Antibody mutations against an XRE family transcriptional regulator

The binder, an antibody Fv, covers a mostly helical surface of an XRE family transcriptional regulator from an Alphaproteobacteria bacterium. Nonpolar side chains make up much of this surface, with polar and charged ones alongside. All structures here, and all verdicts on whether binding rises, falls or holds, come from computation rather than measurement.

Target sequence: MTHHAALWAAVNRIAEINNISCSCLARKCKLDASTFNRSKHFSTCGQPRWITTETLAKVLIATHTSPIEFARILQDFLDKE

Starting antibody: VH: EVQLVQSGAEVKKPGESLKISCKGSGYWFAFSIMSWVRQMPGKGLEWMGFIIPVFSYINYAPSFQGQVTISADKSISTAYLQWSSLKASDTAMYYCAREAYRKGAPSLDSWGQGTLVTVSS VL: DIQMTQSPSSLSASVGDRVTITCRASQSISNYLAWYQQKPGKAPKLLIYAASSLQSGVPSRFSGSGSGTDFTLTISSLQPEDFATYYCQQSYSLPFTFGQGTKVEIK

A model of the two together, with the target as the first chain:
């Protein structure tokens, strides 16, 4: 899995672990409800959109996810083929 | 392929400072957990702590807390282990190792070649 | 801290022998147990993760079993290249801890 795909998959997994939708996660982070929608994974020109470190921090804080837990979730997706 | 390349052997005197390095390649260094492991001469393995470079998030084993500094520079994919004042008891082989997380269990699946640190008066 | 106790501390065996090394945790660690092989002058090498899963590139004569507190590494038919020290390591909680090691010598 690419770094880009794995990063978005990790955010989705955090939402799943917390039994909430991606739009609910975005609202918990005080972000626009569409921030984590699949349509936001790429630009309209097909270029990868990346999650900023600031946004990742908001996700971790809002869901009480440790940096350790996040790194392990991400690694699990990166090791998938 | 995942590779961890450590800096060369060091011969030091008590009280001197030292910073040894571990350069990672073939994986996403910034987001991966990297551990340091000590092996004293003729002894077993001791986990010292780890770093998650992107967050500068560091966890030390209690016996190493305050004894060493773990750091990283993610722009050059390099982790560091540092002493401000070496002791003879710091004489050991030091390994860096990357954490894998498969089937819900952490393990150290890739290791550096080791850096021998000798501290003698 | 979780203490990991290996048994035996050393052993001598002949090529072709079945070798068993045990590791006991001071509390339940579920399946959060890895086994490493270390040859003289070399870095450790991961053999088994998650108590029983074989690491890629490791010969199938190596196997791991157990869960909870009691774990076993088995070498079904010892080969000359298996002369090494073996370590178990728990990854259930920080700090990670290793067993004291088991030295395997080939007769």
């Amino acid at each position: 899995m690419t770094h880009h795909a794995a990063l978005w998959a990790a955010v989705n997994r955090i939402a799943e672990i917390n039994n909430i939708s991606c739009s609910c996660l975005a609202r918990k982070c005080k972000l626009d409800a569409s921030t984590f929608n699949r349509s936001k994974h790429f630009s309209t020109c097909g270029q990868p959109r990346w999650i900023t470190t600031e946004t990742l921090a908001k996700v971790l804080i809002a869901t009480h996810t440790s940096p350790i837990e996040f790194a392990r979730i991400l690694q699990d997706f990166l090791d998938k083929e | 392929e995942v590779q961890l390349v450590q800096s060369g052997a060091e011969v030091k005197k008590p009280g001197e400072s030292l910073k040894i390095s571990c350069k990672g390649s073939g994986y996403w260094f910034a987001f991966s957990i990297m551990s340091w492991v000590r092996q004293m001469p003729g002894k077993g393995l001791e986990w010292m702590g780890f770093i998650i470079p992107v967050f500068s998030y560091i966890n030390y084993a209690p016996s190493f807390q305050g004894q060493v500094t773990i750091s990283a520079d993610k722009s050059i994919s390099t982790a560091y282990l540092q002493w401000s004042s070496l002791k003879a008891s710091d004489t050991a082989m030091y390994y860096c190792a990357r954490e894998a997380y498969r089937k819900g269990a952490p393990s150290l699946d890739s290791w550096g070649q080791g850096t021998l640190v000798t501290v003698s008066s | 801290d979780i203490q990991m106790t290996q048994s035996p501390s050393s052993l001598s065996a002949s090529v072709g022998d079945r070798v068993t090394i045990t590791c006991r945790a001071s509390q339940s660690i579920s399946n959060y147990l890895a086994w490493y092989q270390q040859k003289p002058g070399k870095a450790p090498k991961l053999l088994i993760y998650a108590a029983s899963s074989l690491q890629s590139g490791v010969p199938s004569r190596f196997s791991g079993s157990g869960s909870g507190t009691d774990f076993t590494l088995t070498i079904s038919s010892l080969q000359p290249e298996d002369f090494a020290t073996y370590y178990c390591q728990q990854s259930y909680s920080l700090p990670f801890t290793f067993g004291q090691g088991t030295k395997v010598e080939i007769k």

Residues are numbered sequentially along each chain, not by an antibody numbering scheme. Each variant is made from and compared with the reference, the best design so far, which at first is the starting antibody.

Variant 1. Heavy-chain Tyr101, in CDR-H3, packs against the target's Arg72 and Gln75. Is Y101R likely to strengthen binding? Prediction: No, it probably weakens it greatly. The variant has no reliable bound model, so the reason must be inferred. Arginine removes an aromatic surface and brings positive charge close to the target's Arg72, where repulsion is plausible. The reference stays.

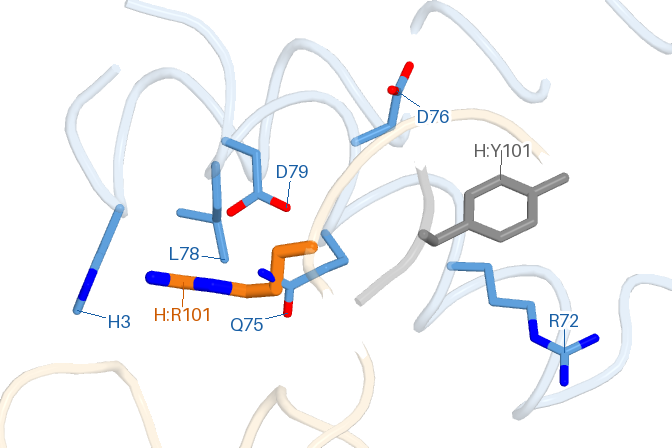
Heavy-chain Y101R near the target's Arg72, Gln75 and Asp76, with the old side chain gray, the new one orange and target residues blue. Dashes in these pictures mark polar contacts in a single prediction; the text goes by what most predictions agree on, which may be fewer bonds.

Variant 2. Heavy-chain Phe31, in CDR-H1, lies against the target's Leu56, Phe70 and Leu74, while heavy-chain Phe55, in CDR-H2, meets Leu60, Pro67 and Phe70. Determine whether predicted binding rises after F31S with F55L. Prediction: No, it falls steeply, and no convincing complex emerges. Both rings around the target's Phe70 are gone, probably leaving this hydrophobic patch poorly covered, though the two effects cannot be separated. Neither mutation is kept.

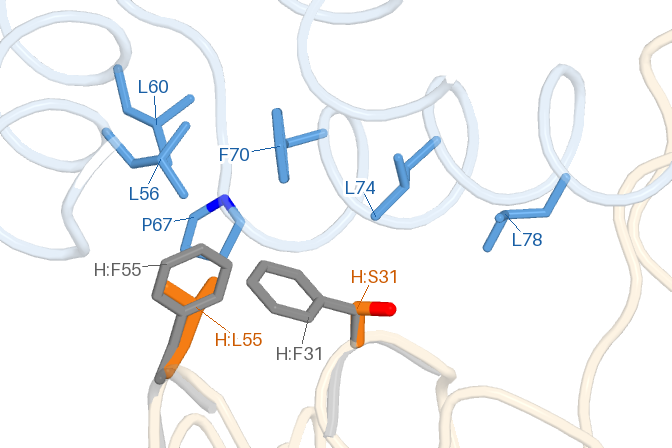
Heavy-chain F31S and F55L with the target's Leu56, Leu60, Pro67, Phe70 and Leu74.

Variant 3. Heavy-chain Ile52, in CDR-H2, fits against the target's Pro67, Ile68 and Ala71. Light-chain Phe96, in CDR-L3, only grazes the target's Arg72. Is the variant with heavy-chain I52W and light-chain F96L predicted to be a stronger binder? Prediction: No, it's a much weaker one, and its placement on the target is uncertain. Tryptophan may be too bulky for the space isoleucine fills, but this pair alone cannot assign the blame. Both mutations are dropped.

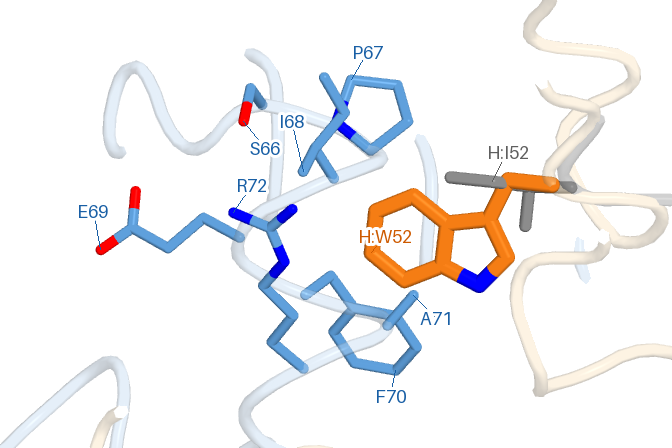
Heavy-chain I52W beside the target's Pro67, Ile68 and Ala71.

Variant 4. Heavy-chain Ile33, in CDR-H1, rests on the target's Ala71. Does the I33T variant lose predicted affinity for the target? Prediction: Yes, a great deal is lost, and the complex cannot be modelled with confidence. Threonine keeps isoleucine's branching but is shorter and carries a hydroxyl. It may fail to reach the alanine's methyl group, or bury a polar atom without a partner. Isoleucine stays.

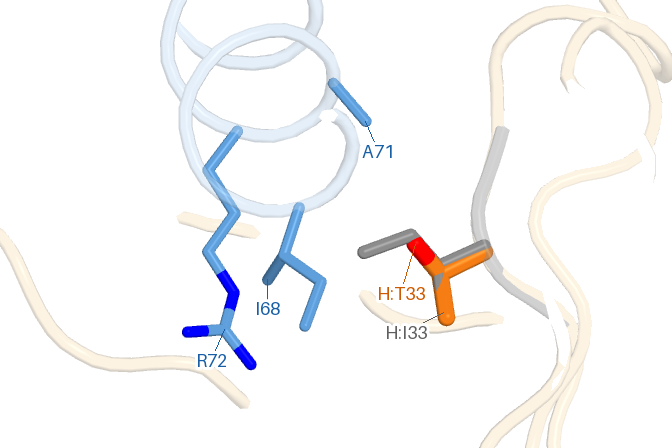
Heavy-chain I33T with the target's Ile68, Ala71 and Arg72.

Variant 5. Heavy-chain Trp28, in CDR-H1, contacts the target's His3, Trp50, Leu74 and Leu78. Is W28R likely to strengthen binding? Prediction: No, it probably weakens it severely. No dependable binding arrangement is found. These aromatic and aliphatic neighbors offer no acidic partner for arginine, so the likely cost is trading a broad ring for a charge that prefers water. The reference is unchanged.

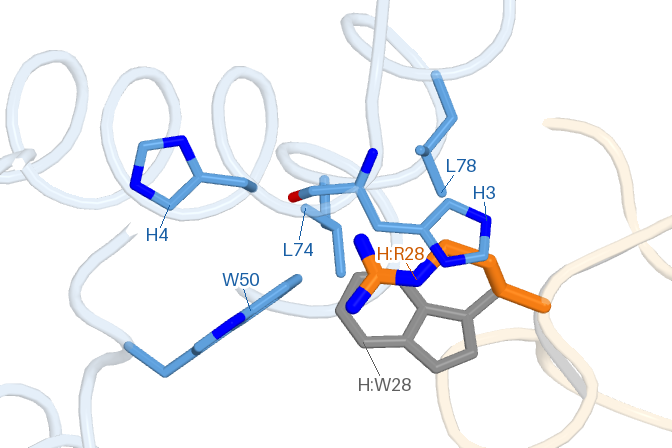
Heavy-chain W28R among the target's His3, Trp50, Leu74 and Leu78.

Variant 6. In CDR-H3, heavy-chain Glu99 forms a salt bridge with the target's Arg72, and heavy-chain Tyr101 packs against Arg72 and Gln75. Determine whether predicted binding rises after E99L with Y101K. Prediction: No, it falls sharply, leaving no trustworthy model of the complex. The pair removes a negative charge and adds a positive one beside the target's arginine, which may turn attraction into repulsion. Their separate shares are unknown, and neither is retained.

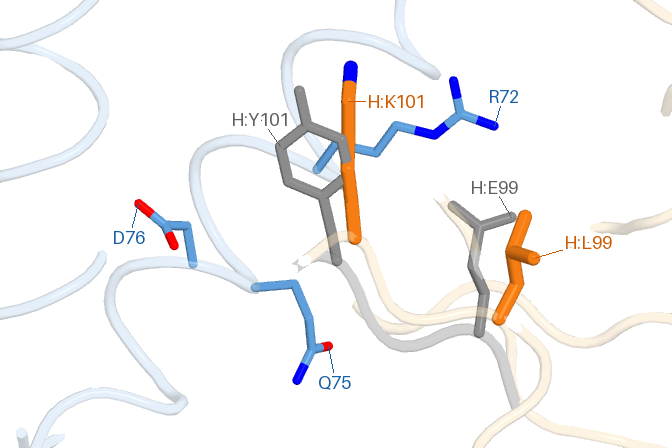
Heavy-chain E99L and Y101K near the target's Arg72, Gln75 and Asp76.

Variant 7. Here only heavy-chain Glu99, the salt-bridge partner of the target's Arg72, changes. Is the E99P variant predicted to be a stronger binder? Prediction: No, it's a far weaker binder, with no reliable docked structure. Like leucine, proline cannot pair with the arginine, which suggests that the charge matters. Proline also restricts the backbone and could distort CDR-H3. Glutamate stays.

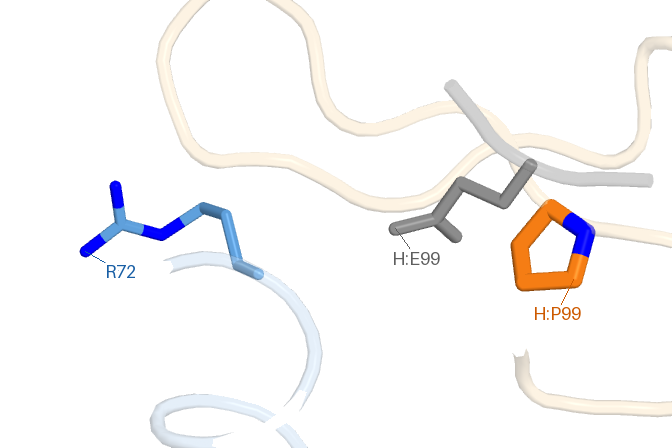
Heavy-chain E99P and the target's Arg72.

Variant 8. Heavy-chain Phe55 covers the target's Leu60, Pro67 and Phe70, and nearby heavy-chain Tyr57 lies on Pro67 and Ile68. Does the variant with F55G and Y57K lose predicted affinity? Prediction: Yes, the loss is large, and how it would sit on the target is unclear. Glycine has no side chain, and lysine brings charge to a nonpolar surface, so together they probably strip away much of CDR-H2's packing. Both are discarded.

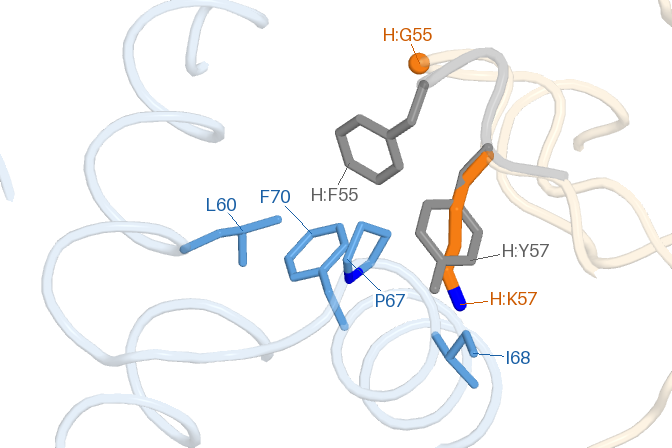
Heavy-chain F55G and Y57K with the target's Leu60, Pro67, Ile68 and Phe70.

Variant 9. Heavy-chain Tyr57, whose ring meets the target's Pro67 and Ile68, now changes alone. Is Y57L likely to strengthen binding? Prediction: No, it probably weakens it. Leucine touches the same residues, and heavy-chain Arg102 even gains a salt bridge with the target's Asp79, so the contacts alone do not explain the loss. A flat ring may fit against the proline better than a branched chain does. Tyrosine stays.

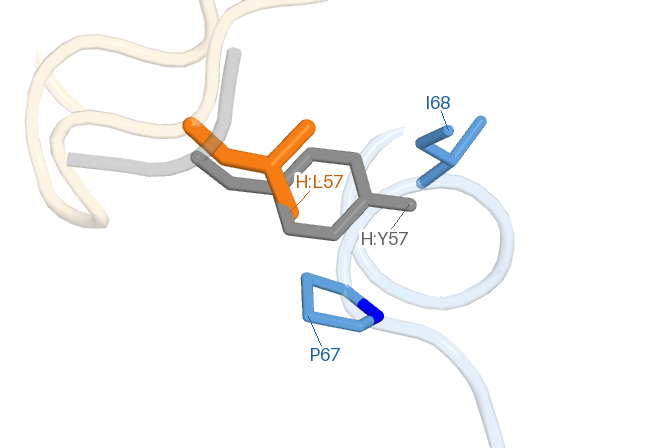
Heavy-chain Y57L against the target's Pro67 and Ile68.

Variant 10. Heavy-chain Trp28 packs against the target's His3, Trp50, Leu74 and Leu78, and light-chain Phe96 just brushes Arg72. Determine whether predicted binding rises after heavy-chain W28F with light-chain F96Y. Prediction: Yes, it rises. Heavy-chain Phe28 keeps the target's His3, Leu74 and Leu78 and exchanges Trp50 for Leu7, while light-chain Tyr96 hydrogen-bonds to Arg72. Heavy-chain Phe31 also reaches the target's Leu7. At the target's Asp79, heavy-chain Tyr101 adds a backbone hydrogen bond and heavy-chain Arg102 adds packing. The smaller ring may let the antibody settle more closely, but neither mutation can be credited alone. This variant becomes the reference.

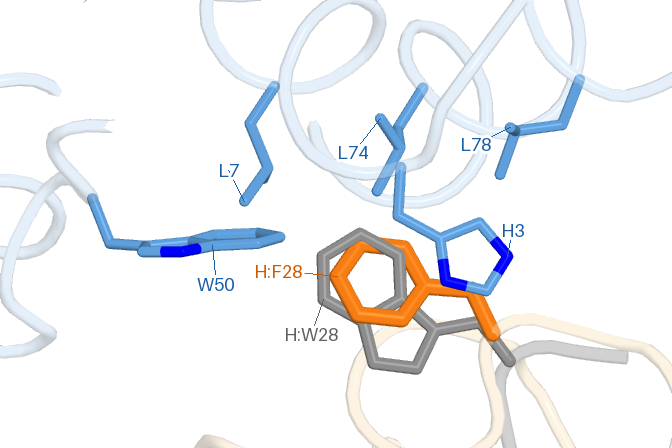
Heavy-chain W28F with the target's His3, Leu7, Trp50, Leu74 and Leu78.

Variant 11. Heavy-chain Ile52 contacts the target's Pro67, Ile68 and Ala71, and heavy-chain Tyr57 shares Pro67 and Ile68. Is the variant with I52V and Y57F predicted to be a stronger binder? Prediction: No, it's a weaker binder. Phenylalanine preserves tyrosine's contacts, but valine only skims its neighbors, and heavy-chain Tyr101 loses its backbone hydrogen bond to the target's Asp79. Looser packing by the shorter valine is a plausible cause, although tyrosine's missing hydroxyl may also matter. The reference remains variant 10.

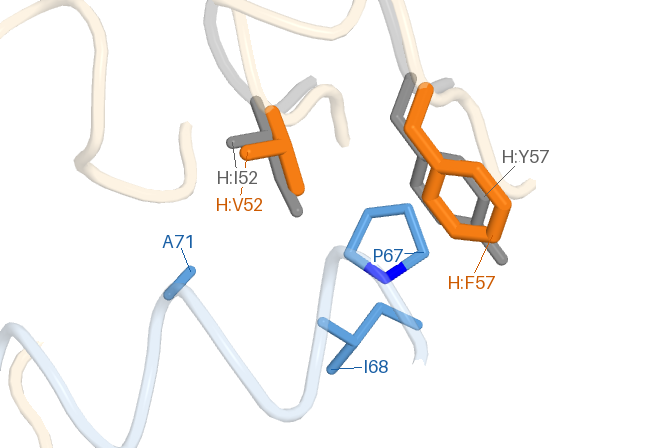
Heavy-chain I52V and Y57F beside the target's Pro67, Ile68 and Ala71.

Variant 12. Light-chain Tyr96 hydrogen-bonds to the target's Arg72. Does the Y96N variant lose predicted affinity for the target? Prediction: No, it gains affinity. Asparagine makes no persistent contact with the target, so the hydrogen bond appears dispensable and the gain has no direct explanation. A smaller residue might leave more room for the arginine or for neighboring CDR-H3. The new reference carries light-chain Asn96 and heavy-chain Phe28.

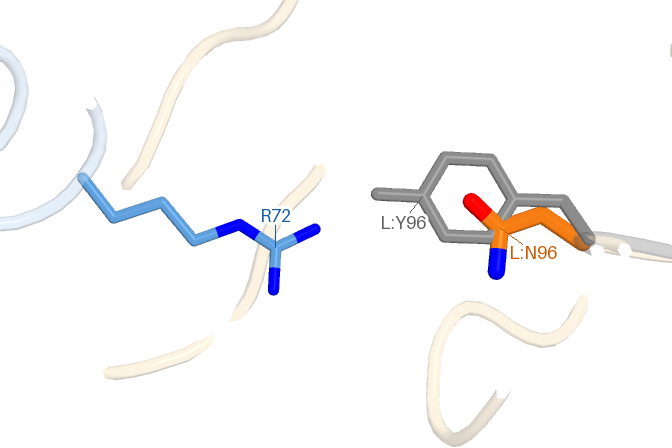
Light-chain Y96N and the target's Arg72.

Variant 13. Heavy-chain Ser32, in CDR-H1, hydrogen-bonds to the target's Gln75. Heavy-chain Arg102, in CDR-H3, now packs against the target's Asp79, hydrogen-bonds to its backbone and forms a salt bridge with Glu81. Is S32D with R102L likely to strengthen binding? Prediction: No, it probably weakens it greatly, and no credible bound structure results. Leucine cannot make arginine's polar bonds, and aspartate adds negative charge near an acidic stretch of the target. Either could be responsible, and neither is kept.

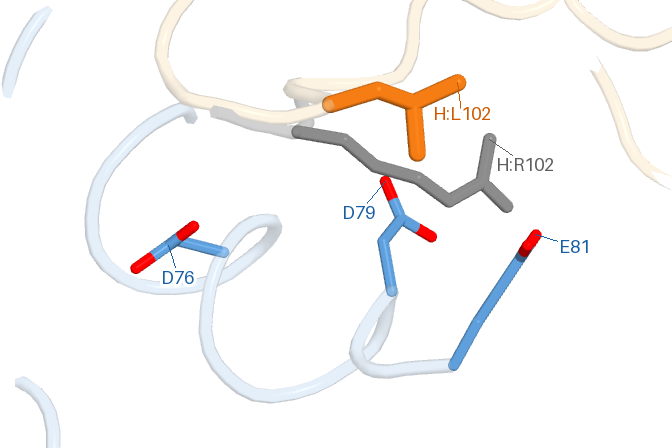
Heavy-chain R102L near the target's Asp76, Asp79 and Glu81.

Variant 14. Heavy-chain Phe31 spans the target's Leu7, Leu56, Phe70 and Leu74, while heavy-chain Phe50, in CDR-H2, rests on Ile68. Determine whether predicted binding rises after F31V with F50I. Prediction: No, it falls. Valine reaches only the target's Leu74. The new isoleucine still touches the target's Ile68, as heavy-chain Ile33 and light-chain Leu94 now do too. The lost contacts point to valine being too small for this patch, though its effect is not isolated. Both phenylalanines stay.

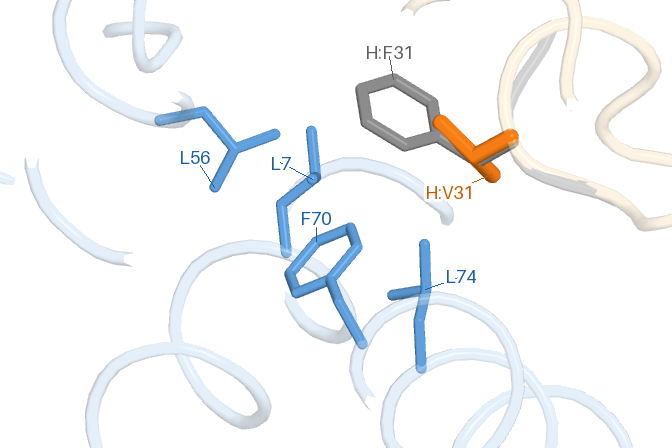
Heavy-chain F31V with the target's Leu7, Leu56, Phe70 and Leu74.

Variant 15. Heavy-chain Tyr101 lies along the target's Arg72, Gln75 and Asp76 and makes a backbone hydrogen bond to Asp79. Heavy-chain Arg102 engages the target's Asp79 and Glu81. Is the variant with Y101G and R102L predicted to be a stronger binder? Prediction: No, it's a much weaker binder. Glycine keeps the backbone bond but none of the ring's packing. Leucine still touches Asp79 but loses the hydrogen bond and the salt bridge. Together they suggest that this edge needs specific side chains as well as a well-placed backbone. The reference holds.

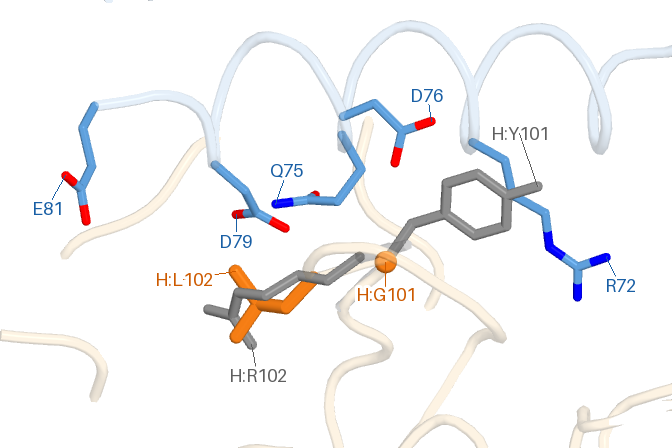
Heavy-chain Y101G and R102L with the target's Arg72, Gln75, Asp76, Asp79 and Glu81.

Variant 16. Heavy-chain Ile52 sits against the target's Pro67, Ile68 and Ala71. Does a variant with I52W alone lose predicted affinity? Prediction: Yes, much is lost, and the antibody cannot be placed with confidence. Tryptophan is therefore damaging without the light-chain mutation that accompanies it in variant 3, probably because it crowds the target's helix. Isoleucine stays.

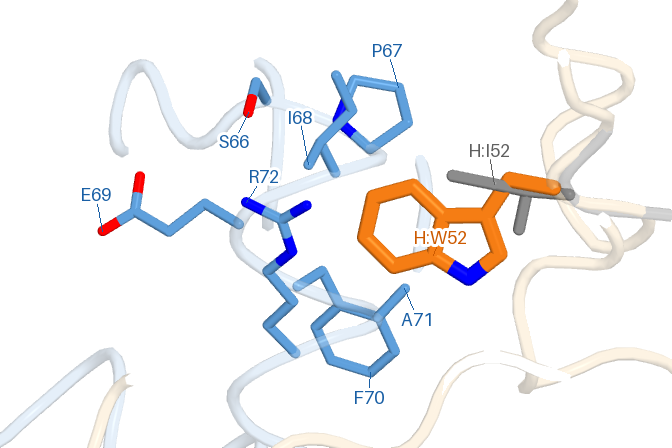
Heavy-chain I52W alongside the target's Pro67, Ile68, Ala71 and neighboring residues.

The best design overall is variant 12, which differs from the start by heavy-chain W28F and light-chain F96N. It is predicted to bind far better than the starting antibody, with moderate confidence in the modelled interface.

Final antibody: VH: EVQLVQSGAEVKKPGESLKISCKGSGYFFAFSIMSWVRQMPGKGLEWMGFIIPVFSYINYAPSFQGQVTISADKSISTAYLQWSSLKASDTAMYYCAREAYRKGAPSLDSWGQGTLVTVSS VL: DIQMTQSPSSLSASVGDRVTITCRASQSISNYLAWYQQKPGKAPKLLIYAASSLQSGVPSRFSGSGSGTDFTLTISSLQPEDFATYYCQQSYSLPNTFGQGTKVEIK

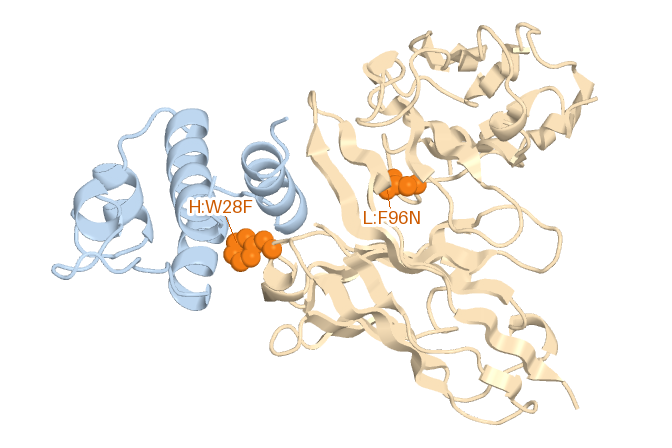
The whole final complex, with the target pale blue, the binder pale orange and side chains that differ from the start as orange spheres.

On the target's nonpolar surface, the predictions favor close-fitting hydrophobic side chains. Heavy-chain Phe28 covers the target's His3, Leu74 and Leu78, and heavy-chain Phe31 and Phe55 flank its Phe70. Around the target's Pro67, Ile68 and Ala71, they favor isoleucine at heavy-chain positions 33 and 52 and tyrosine at 57, with heavy-chain Phe50 retained nearby.

On the polar side, they favor matched charges: heavy-chain Glu99 with the target's Arg72, and heavy-chain Arg98 and Arg102 with its Asp79 and Glu81. Heavy-chain Tyr101 supplies a ring along the helix, and heavy-chain Ser32 a hydrogen bond to the target's Gln75. At light-chain position 96, asparagine is preferred to tyrosine despite making no lasting target contact.

The predictions argue against charge on the nonpolar patch, positive charge beside the target's Arg72, a polar residue at heavy-chain position 33 and extra bulk at 52. Shrinking the rings at heavy-chain positions 31 and 55 or replacing heavy-chain Arg102 also looks costly, though that evidence comes only from paired mutations.